The starting design is a nanobody (VHH) modelled against a helix-turn-helix transcriptional regulator from Stenotrophomonas. All structures and outcomes described here are computed predictions, and none comes from an experiment.

Target sequence: MPKTIYRPEYAVLVELVREMRLKAGLTQTEVSNELGVTQSHLSDVETGTRRLDLIELRDLASVCRVPLKDVVNEFEVRLKKKRMTGKRQLA

Starting nanobody: QVQLQESGGGLVQAGGSLRLSCAASGSIYPIRYWGWYRQAPGKQREFVAISVGGNTIYAGSVKGRFTISRDNAKNTVYLQMNSLEPEDTAVYYCNVWESFRDYWGQGTQVTVSA

Modelled complex:
Amino acid sequence: MPKTIYRPEYAVLVELVREMRLKAGLTQTEVSNELGVTQSHLSDVETGTRRLDLIELRDLASVCRVPLKDVVNEFEVRLKKKRMTGKRQLA
Amino acid sequence: QVQLQESGGGLVQAGGSLRLSCAASGSIYPIRYWGWYRQAPGKQREFVAISVGGNTIYAGSVKGRFTISRDNAKNTVYLQMNSLEPEDTAVYYCNVWESFRDYWGQGTQVTVSA
């Protein structure tokens, strides 16, 4: 399988991560401190150059006070909208 | 499901003041993102003020005249509007973001006469 970080669908995850942080009123430094990572680590996550696994996503969402299930649900909602209004990259 | 109820709108002369309130119910978590938006007839809804975490952000057109504040114990946000101008006439909407959902009140009319 191709690396998922290069798929257009991964951009949806990046958007959700950034939105959660901004809507919590938190800086990248504040979130990275809470997670025990560097600010540059979180910056790479938010630019889509660093992967998140499910556990990392859950921890990030918890810092932003968003349940993981709501992140996953919104991911699916936005992905469905892209498929209905845009072009798919993979067949 | 967050439900929002605005109040405090009305008719005021230019140079006057008005305080809007918005009470929230149905939130599972403490609300961290409150917004005020407004929509004049024939125009798109526009940003007025945001309170998020410990920060406040204002549209340039209202900066220095409007103040957003919150009372977390009452789950309520306020918009103090001073030095009102006829151009501030609009329906004002309270907004909350919670878990990727935007919640909106029904709006309260503010009319500023010359």

Residues are numbered sequentially along each chain, without an antibody numbering scheme. The nanobody sits against helices and adjoining loops of the target. In CDR3, Phe100 lies among target Leu16, Glu19, Met20, Val66, Val71 and Glu74. Trp97 rests on target Glu19, Lys23 and Val66 and hydrogen-bonds to Glu19, while Ser99 hydrogen-bonds to target Asp70. Tyr33 of CDR1 and Val52 of CDR2 both lean on target Lys23. Also in CDR1, Tyr29 meets target Pro67, and Arg32 hydrogen-bonds to the backbone of target Ala24 while lying near the like-charged target Arg65.

Each step mutates the reference, meaning the best design so far, and is compared with it.

## Step 1: R32N and Y33N

R32N with Y33N is predicted to be very harmful. In the reference, these CDR1 residues touch target Ala24 and Lys23. Asparagine has neither the reach of arginine nor the broad face of tyrosine, so both contacts may suffer, but the variant has no reliable pose in which to check this.

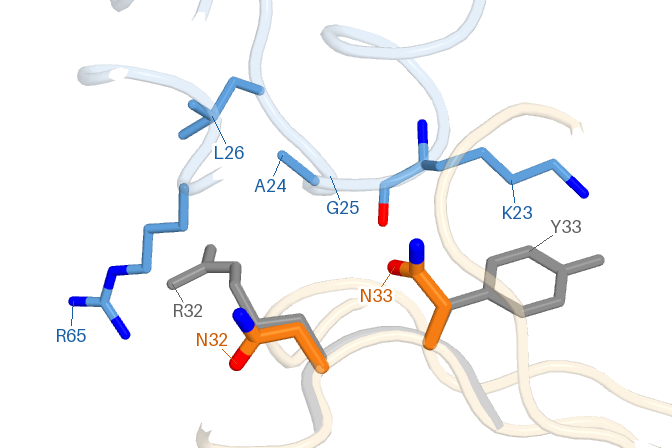
R32N and Y33N overlaid on the reference pose near target Lys23, Ala24 and Arg65, with old side chains gray, new ones orange and target residues blue. In every panel, a dashed line is a polar contact in that particular model; some don't hold up in repeat predictions, and the text doesn't count them.

## Step 2: Y33S and S99T

Combining Y33S and S99T is predicted to be strongly harmful. Serine removes the ring that lies on target Lys23, and threonine keeps a hydroxyl but adds a methyl group beside target Asp70. The model cannot place this variant with confidence, and either change could be responsible.

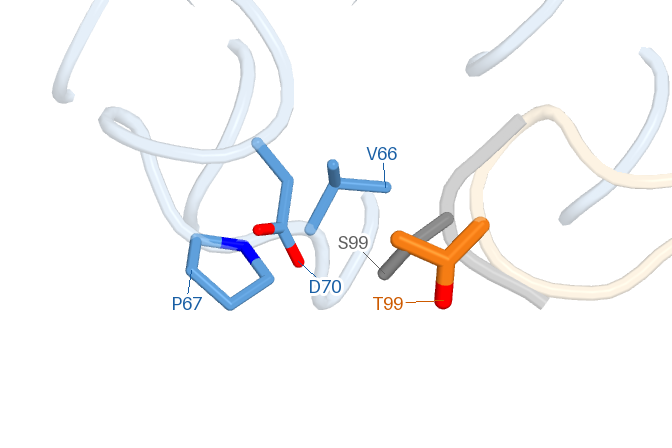
S99T beside target Val66, Pro67 and Asp70.

## Step 3: Y29V and F100I

The mutations Y29V and F100I are predicted to be very harmful together, and no dependable pose emerges. Both exchange a flat ring for a smaller, branched side chain, one at target Pro67 and the other among target Leu16, Met20, Val66 and Val71. Hydrophobic character alone seems insufficient at one or both sites.

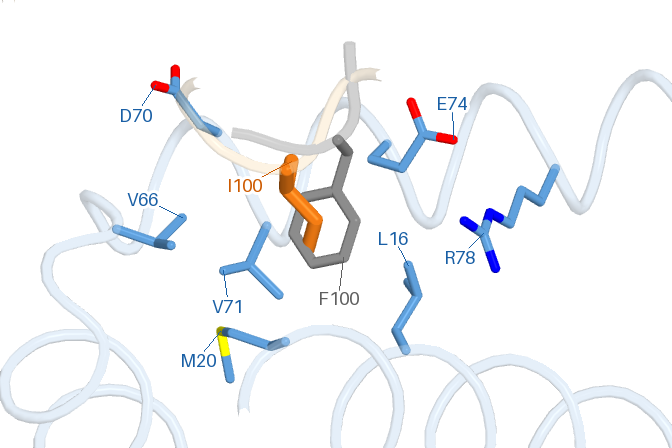
F100I with target Leu16, Met20, Val66, Val71 and Glu74.

## Step 4: I57E and S99G

I57E and S99G are jointly predicted to be harmful. Binder position 57, in CDR2, makes no consistent target contact as either residue. Gly99 lacks the hydroxyl that bonds to target Asp70 and only grazes that residue, although binder Trp97 gains contact with target Met20. The cost could come from the lost bond or from an indirect effect of the new charge.

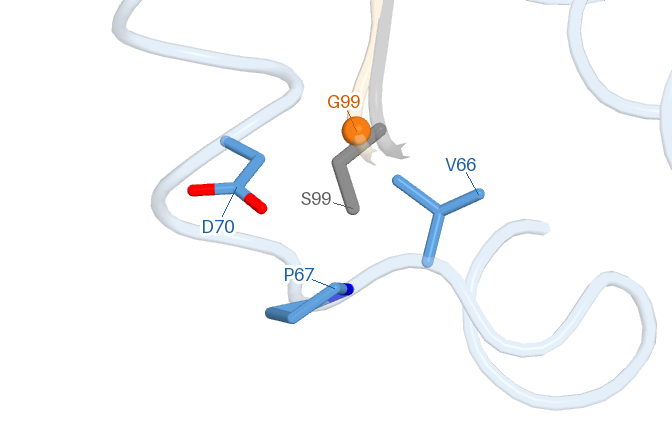
S99G near target Val66, Pro67 and Asp70.

## Step 5: Y33L and F100V

Y33L paired with F100V is predicted to be severely harmful. Leucine offers target Lys23 no aromatic face, and valine is probably too short to span the surface from target Leu16 to Glu74 as phenylalanine does. With the pose uncertain, both explanations remain inferences.

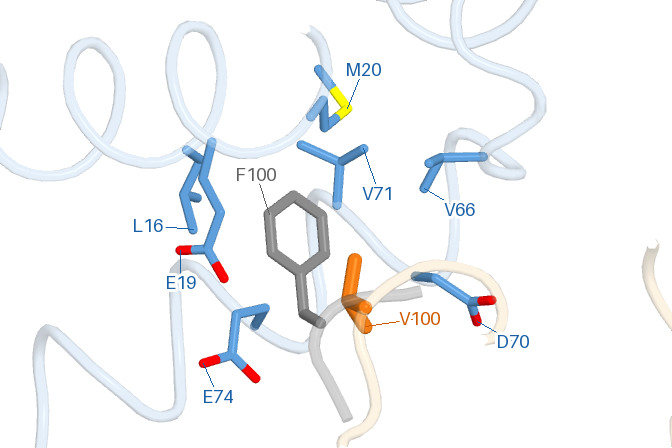
F100V overlaid on the reference pose among target Leu16, Met20, Val66 and Val71.

## Step 6: V52Y and S99W

Introducing V52Y and S99W is predicted to be highly harmful. Large rings replace small side chains that sit against target Lys23 and Asp70, and the bond from the serine hydroxyl is removed. Crowding is plausible, though the model settles on no pose that could show it.

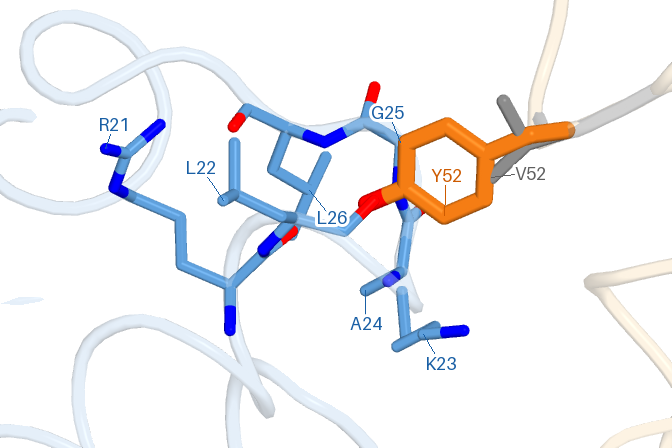
V52Y overlaid on the reference pose beside target Leu22, Lys23, Ala24 and Gly25.

## Step 7: Y33L and F100Y

Together, Y33L and F100Y are predicted to be very harmful, leaving no trustworthy pose. Tyr100 keeps its ring but would bring a hydroxyl to the largely nonpolar patch around target Met20 and Val71. Since the ring on target Lys23 is also removed, the hydroxyl's effect cannot be judged separately.

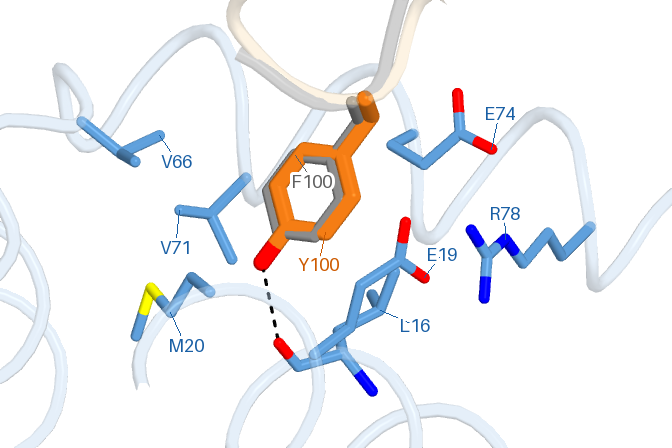
F100Y among target Leu16, Met20, Val71 and Glu74.

## Step 8: Y33E and F100M

The pair Y33E and F100M is predicted to be strongly harmful. Glutamate could in principle attract target Lys23, and methionine could adapt to the nonpolar patch, but the variant finds no convincing placement. Charge and flexibility apparently do not make up for the loss of these rings.

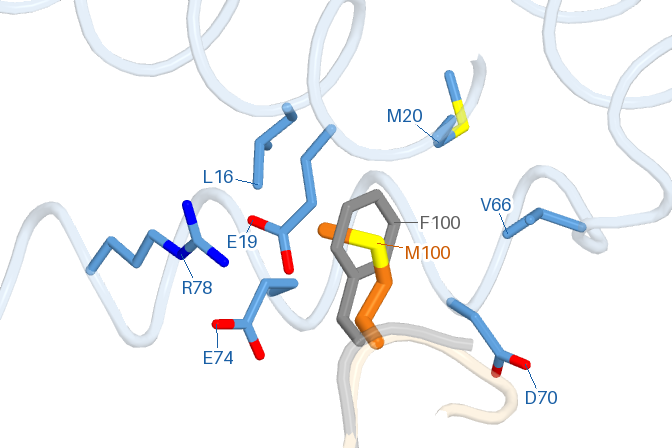
F100M overlaid on the reference pose near target Leu16, Met20, Val66 and Glu74.

## Step 9: R32E and F100M

R32E alongside F100M is predicted to be very harmful. Glu32 removes the like-charge pairing with target Arg65, but it loses the Ala24 backbone bond and holds no lasting contact. Met100 keeps target Leu16, Met20, Val66 and Glu74, gains Asp70, and gives up Glu19 and Val71. Binder Ser99 also stops packing against target Asp70, so the losses are spread over both loops.

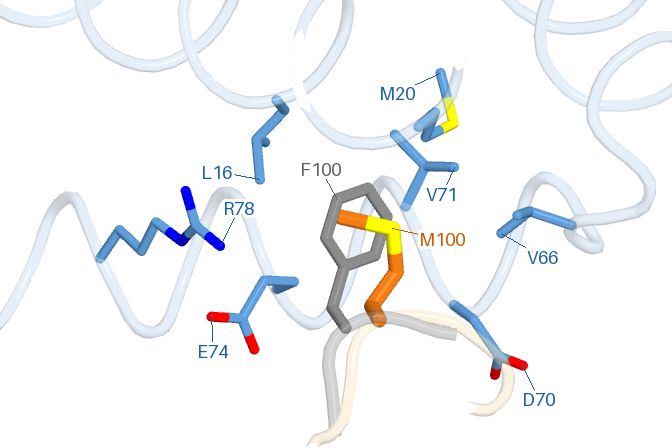
F100M with target Leu16, Met20, Val66, Asp70 and Glu74.

## Step 10: Y33E and S99T

When Y33E accompanies S99T, the result is predicted to be severely harmful. Again the ring on target Lys23 is lost, a branched residue faces target Asp70, and the pose is unresolved. Loss of the Tyr33 ring is a recurring suspect, though always in company with another mutation.

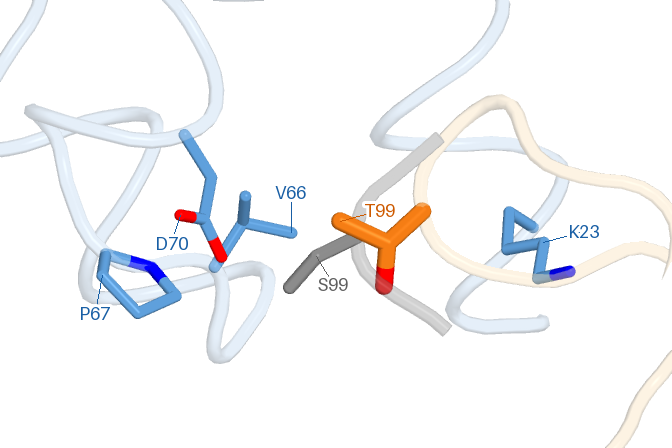
S99T with target Lys23, Val66, Pro67 and Asp70.

## Step 11: I28E and G54R

I28E with G54R is predicted to be helpful, and this variant becomes the reference. Neither original residue touches the target consistently, nor does the new Glu28 in CDR1. Arg54, in CDR2, just reaches target Glu30, where opposite charges may attract. Binder Tyr29 shifts from target Pro67 to Arg65, and binder Arg32 trades its backbone bond with target Ala24 for one with Val63. These contacts do not clearly explain the gain.

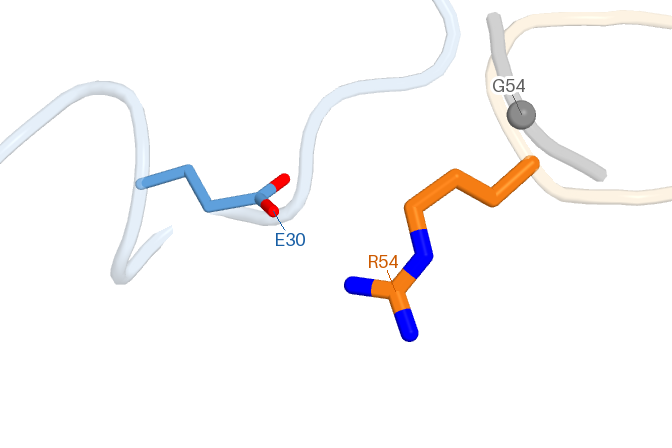
G54R and target Glu30.

## Step 12: Y29F and V52R

Adding Y29F and V52R to the new reference is predicted to be harmful. Phe29 rests on target Pro67 instead of Arg65. Arg52 bonds to the backbone of target Leu22 and touches Gly25, but abandons Lys23. A compact nonpolar residue may suit the lysine's hydrocarbon stem better than another positive charge does, although Y29F could also contribute.

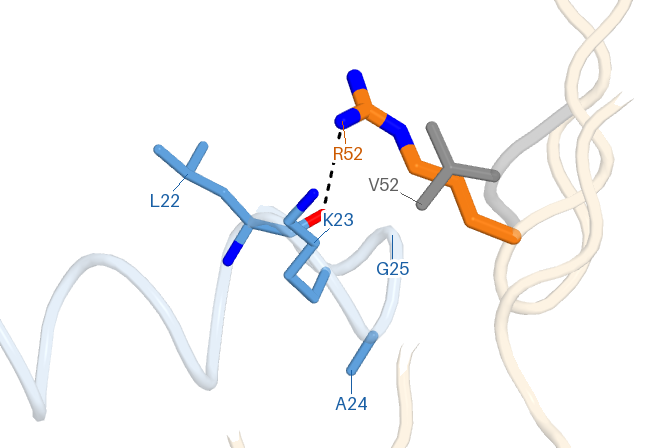
V52R beside target Leu22, Lys23 and Gly25.

## Step 13: W97Y and S99A

W97Y and S99A in combination are predicted to be very harmful. Tyr97 preserves the hydrogen bond to target Glu19 and the contact with Lys23, but no longer reaches Val66. Ala99 only brushes target Val66 and Asp70, and binder Tyr29 leaves target Arg65. Keeping the bond is not enough, which suggests that tryptophan's broader surface matters.

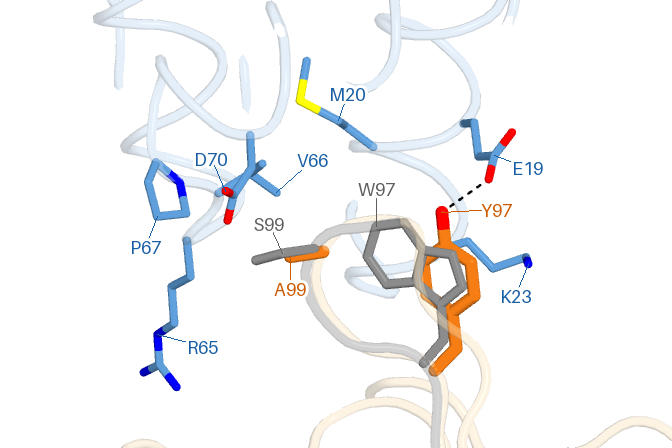
W97Y and S99A with target Glu19, Lys23, Val66 and Asp70.

## Step 14: Y29E and F100P

The variant carrying Y29E and F100P has no reliable pose, and the pair is predicted to be highly harmful. Glutamate would complement the charge of target Arg65, but it removes the ring lying there. Proline would cover little of the patch around target Leu16 and Val71 and could distort the CDR3 backbone.

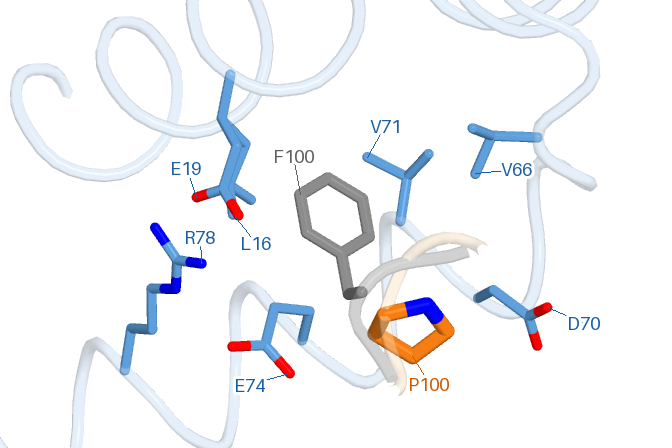
F100P overlaid on the reference pose near target Leu16, Val66, Val71 and Glu74.

## Step 15: R32N and F100L

R32N together with F100L is predicted to be harmful. Leu100 touches the same target residues as phenylalanine, though perhaps less snugly. Asn32 bonds to the backbone of target Ala24 instead of Val63 and loses the packing on Ala24 and Arg65. Binder Tyr29 moves from target Arg65 to Pro67, and binder Val52 gains target Ala24 and Gly25. The milder penalty hints that leucine is a partial substitute for the ring.

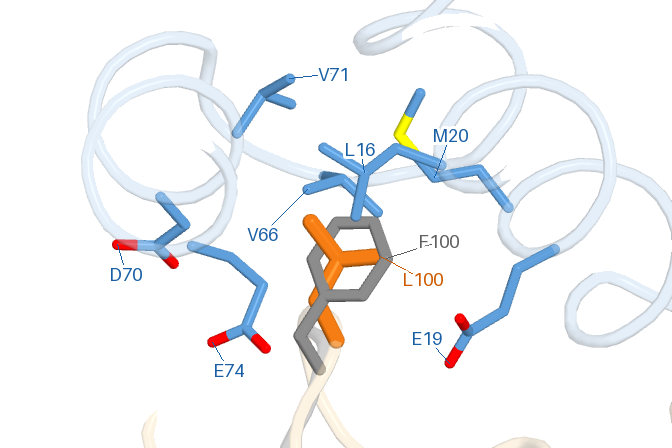
F100L among target Leu16, Glu19, Met20, Val66, Val71 and Glu74.

## Step 16: E98Y and S99G

Making E98Y and S99G is predicted to be helpful, and both are carried into the reference. Where Glu98 has no consistent contact, Tyr98 lies against target Pro67, a good partner for an aromatic ring. Gly99 only skims target Val66 and Asp70. Binder Tyr29 gains target Val66 and Pro67, while binder Arg32 recovers its Ala24 backbone bond and sheds the close charge pairing with target Arg65. Binder Trp97 loses its bond to target Glu19.

Because S99G also appears in the harmful pair of step 4, Tyr98 is the likelier source of the gain, but neither mutation is tested alone.

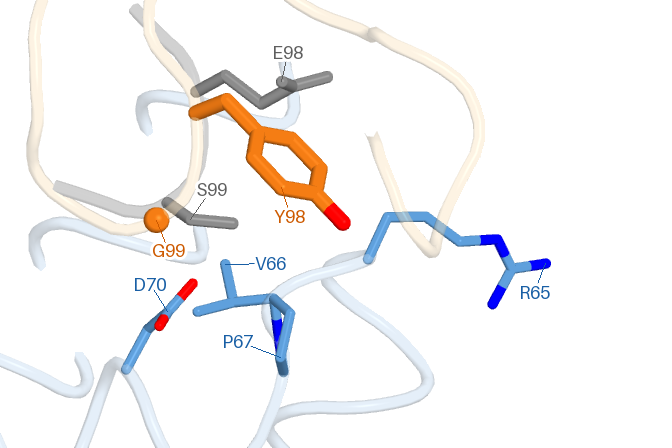
E98Y and S99G beside target Arg65, Val66, Pro67 and Asp70.

## Step 17: W97E and G99R

W97E combined with G99R is predicted to be severely harmful. Glu97 would remove the ring covering target Glu19, Met20, Lys23 and Val66 and put a negative charge near Glu19. Arg99 might pair with target Asp70, but needs far more room than glycine. No credible pose is available to test either idea.

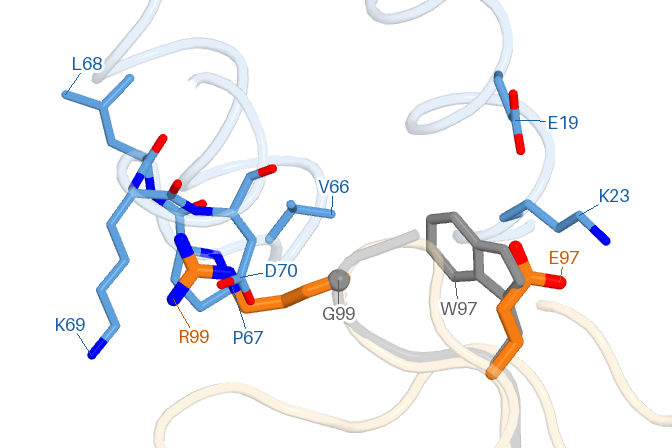
W97E and G99R overlaid on the reference pose near target Glu19, Lys23, Val66 and Asp70.

## Step 18: E28D and Y33E

E28D and Y33E together are predicted to be very harmful, with the pose left undetermined. Glu28 touches target Pro67 in the current reference, and the shorter aspartate may not reach it. Y33E is the stronger suspect, since it removes the ring on target Lys23 and fares as poorly with other partners.

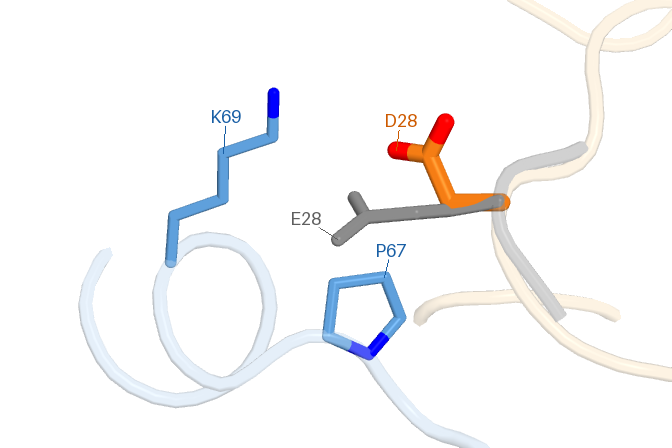
E28D overlaid on the reference pose near target Pro67 and Lys69.

## Step 19: Y33F and V52I

Y33F with V52I is predicted to be harmless, performing about as well as the reference, which is retained. Both new side chains stay on target Lys23, and binder Tyr29 picks up target Ser62. Set against the other changes at position 33, this suggests that the ring matters and its hydroxyl is dispensable.

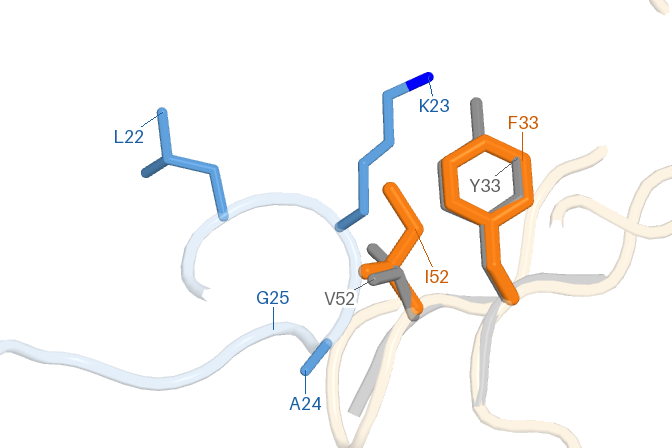
Y33F and V52I beside target Leu22, Lys23, Ala24 and Gly25.

## The resulting design and the target's preferences

The best design overall is the reference from step 16, carrying I28E, G54R, E98Y and S99G. It is predicted to be a large improvement on the start, and its interface is modelled with confidence. In it, binder Arg54 forms a salt bridge with target Glu30.

Final nanobody: QVQLQESGGGLVQAGGSLRLSCAASGSEYPIRYWGWYRQAPGKQREFVAISVGRNTIYAGSVKGRFTISRDNAKNTVYLQMNSLEPEDTAVYYCNVWYGFRDYWGQGTQVTVSA

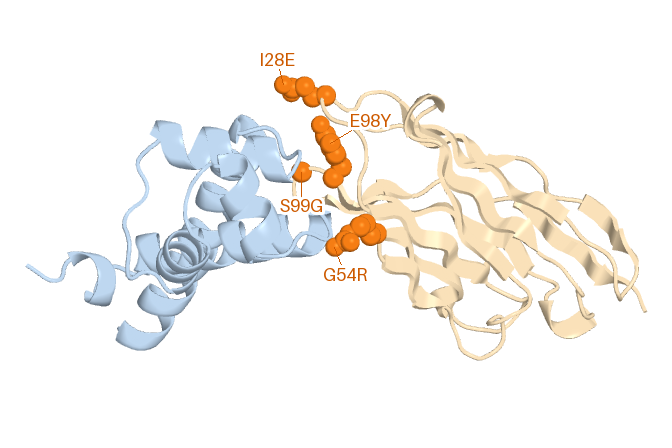
The whole final complex, with the target pale blue, the binder pale orange and side chains that differ from the start as orange spheres.

Because mutations come in pairs, the preferences at individual positions are inferred. The predictions favor an interface built on aromatic binder side chains: Phe100 on the patch formed by target Leu16, Met20, Val66 and Val71, and Trp97 bridging target Glu19, Met20, Lys23 and Val66. Target Lys23 is best met by tyrosine or phenylalanine at position 33, with valine or isoleucine at 52. At the edges, the predictions favor binder Tyr29, Tyr98 and Glu28 around target Pro67, binder Arg32 at target Ala24, and binder Arg54 facing target Glu30. Position 99 appears best kept as glycine or serine.

The predictions disfavor replacing the central rings with smaller, polar or charged residues, adding bulk at 99, and placing tyrosine or arginine at 52. Above all, they argue against giving up a well-packed ring for a possible charge pair.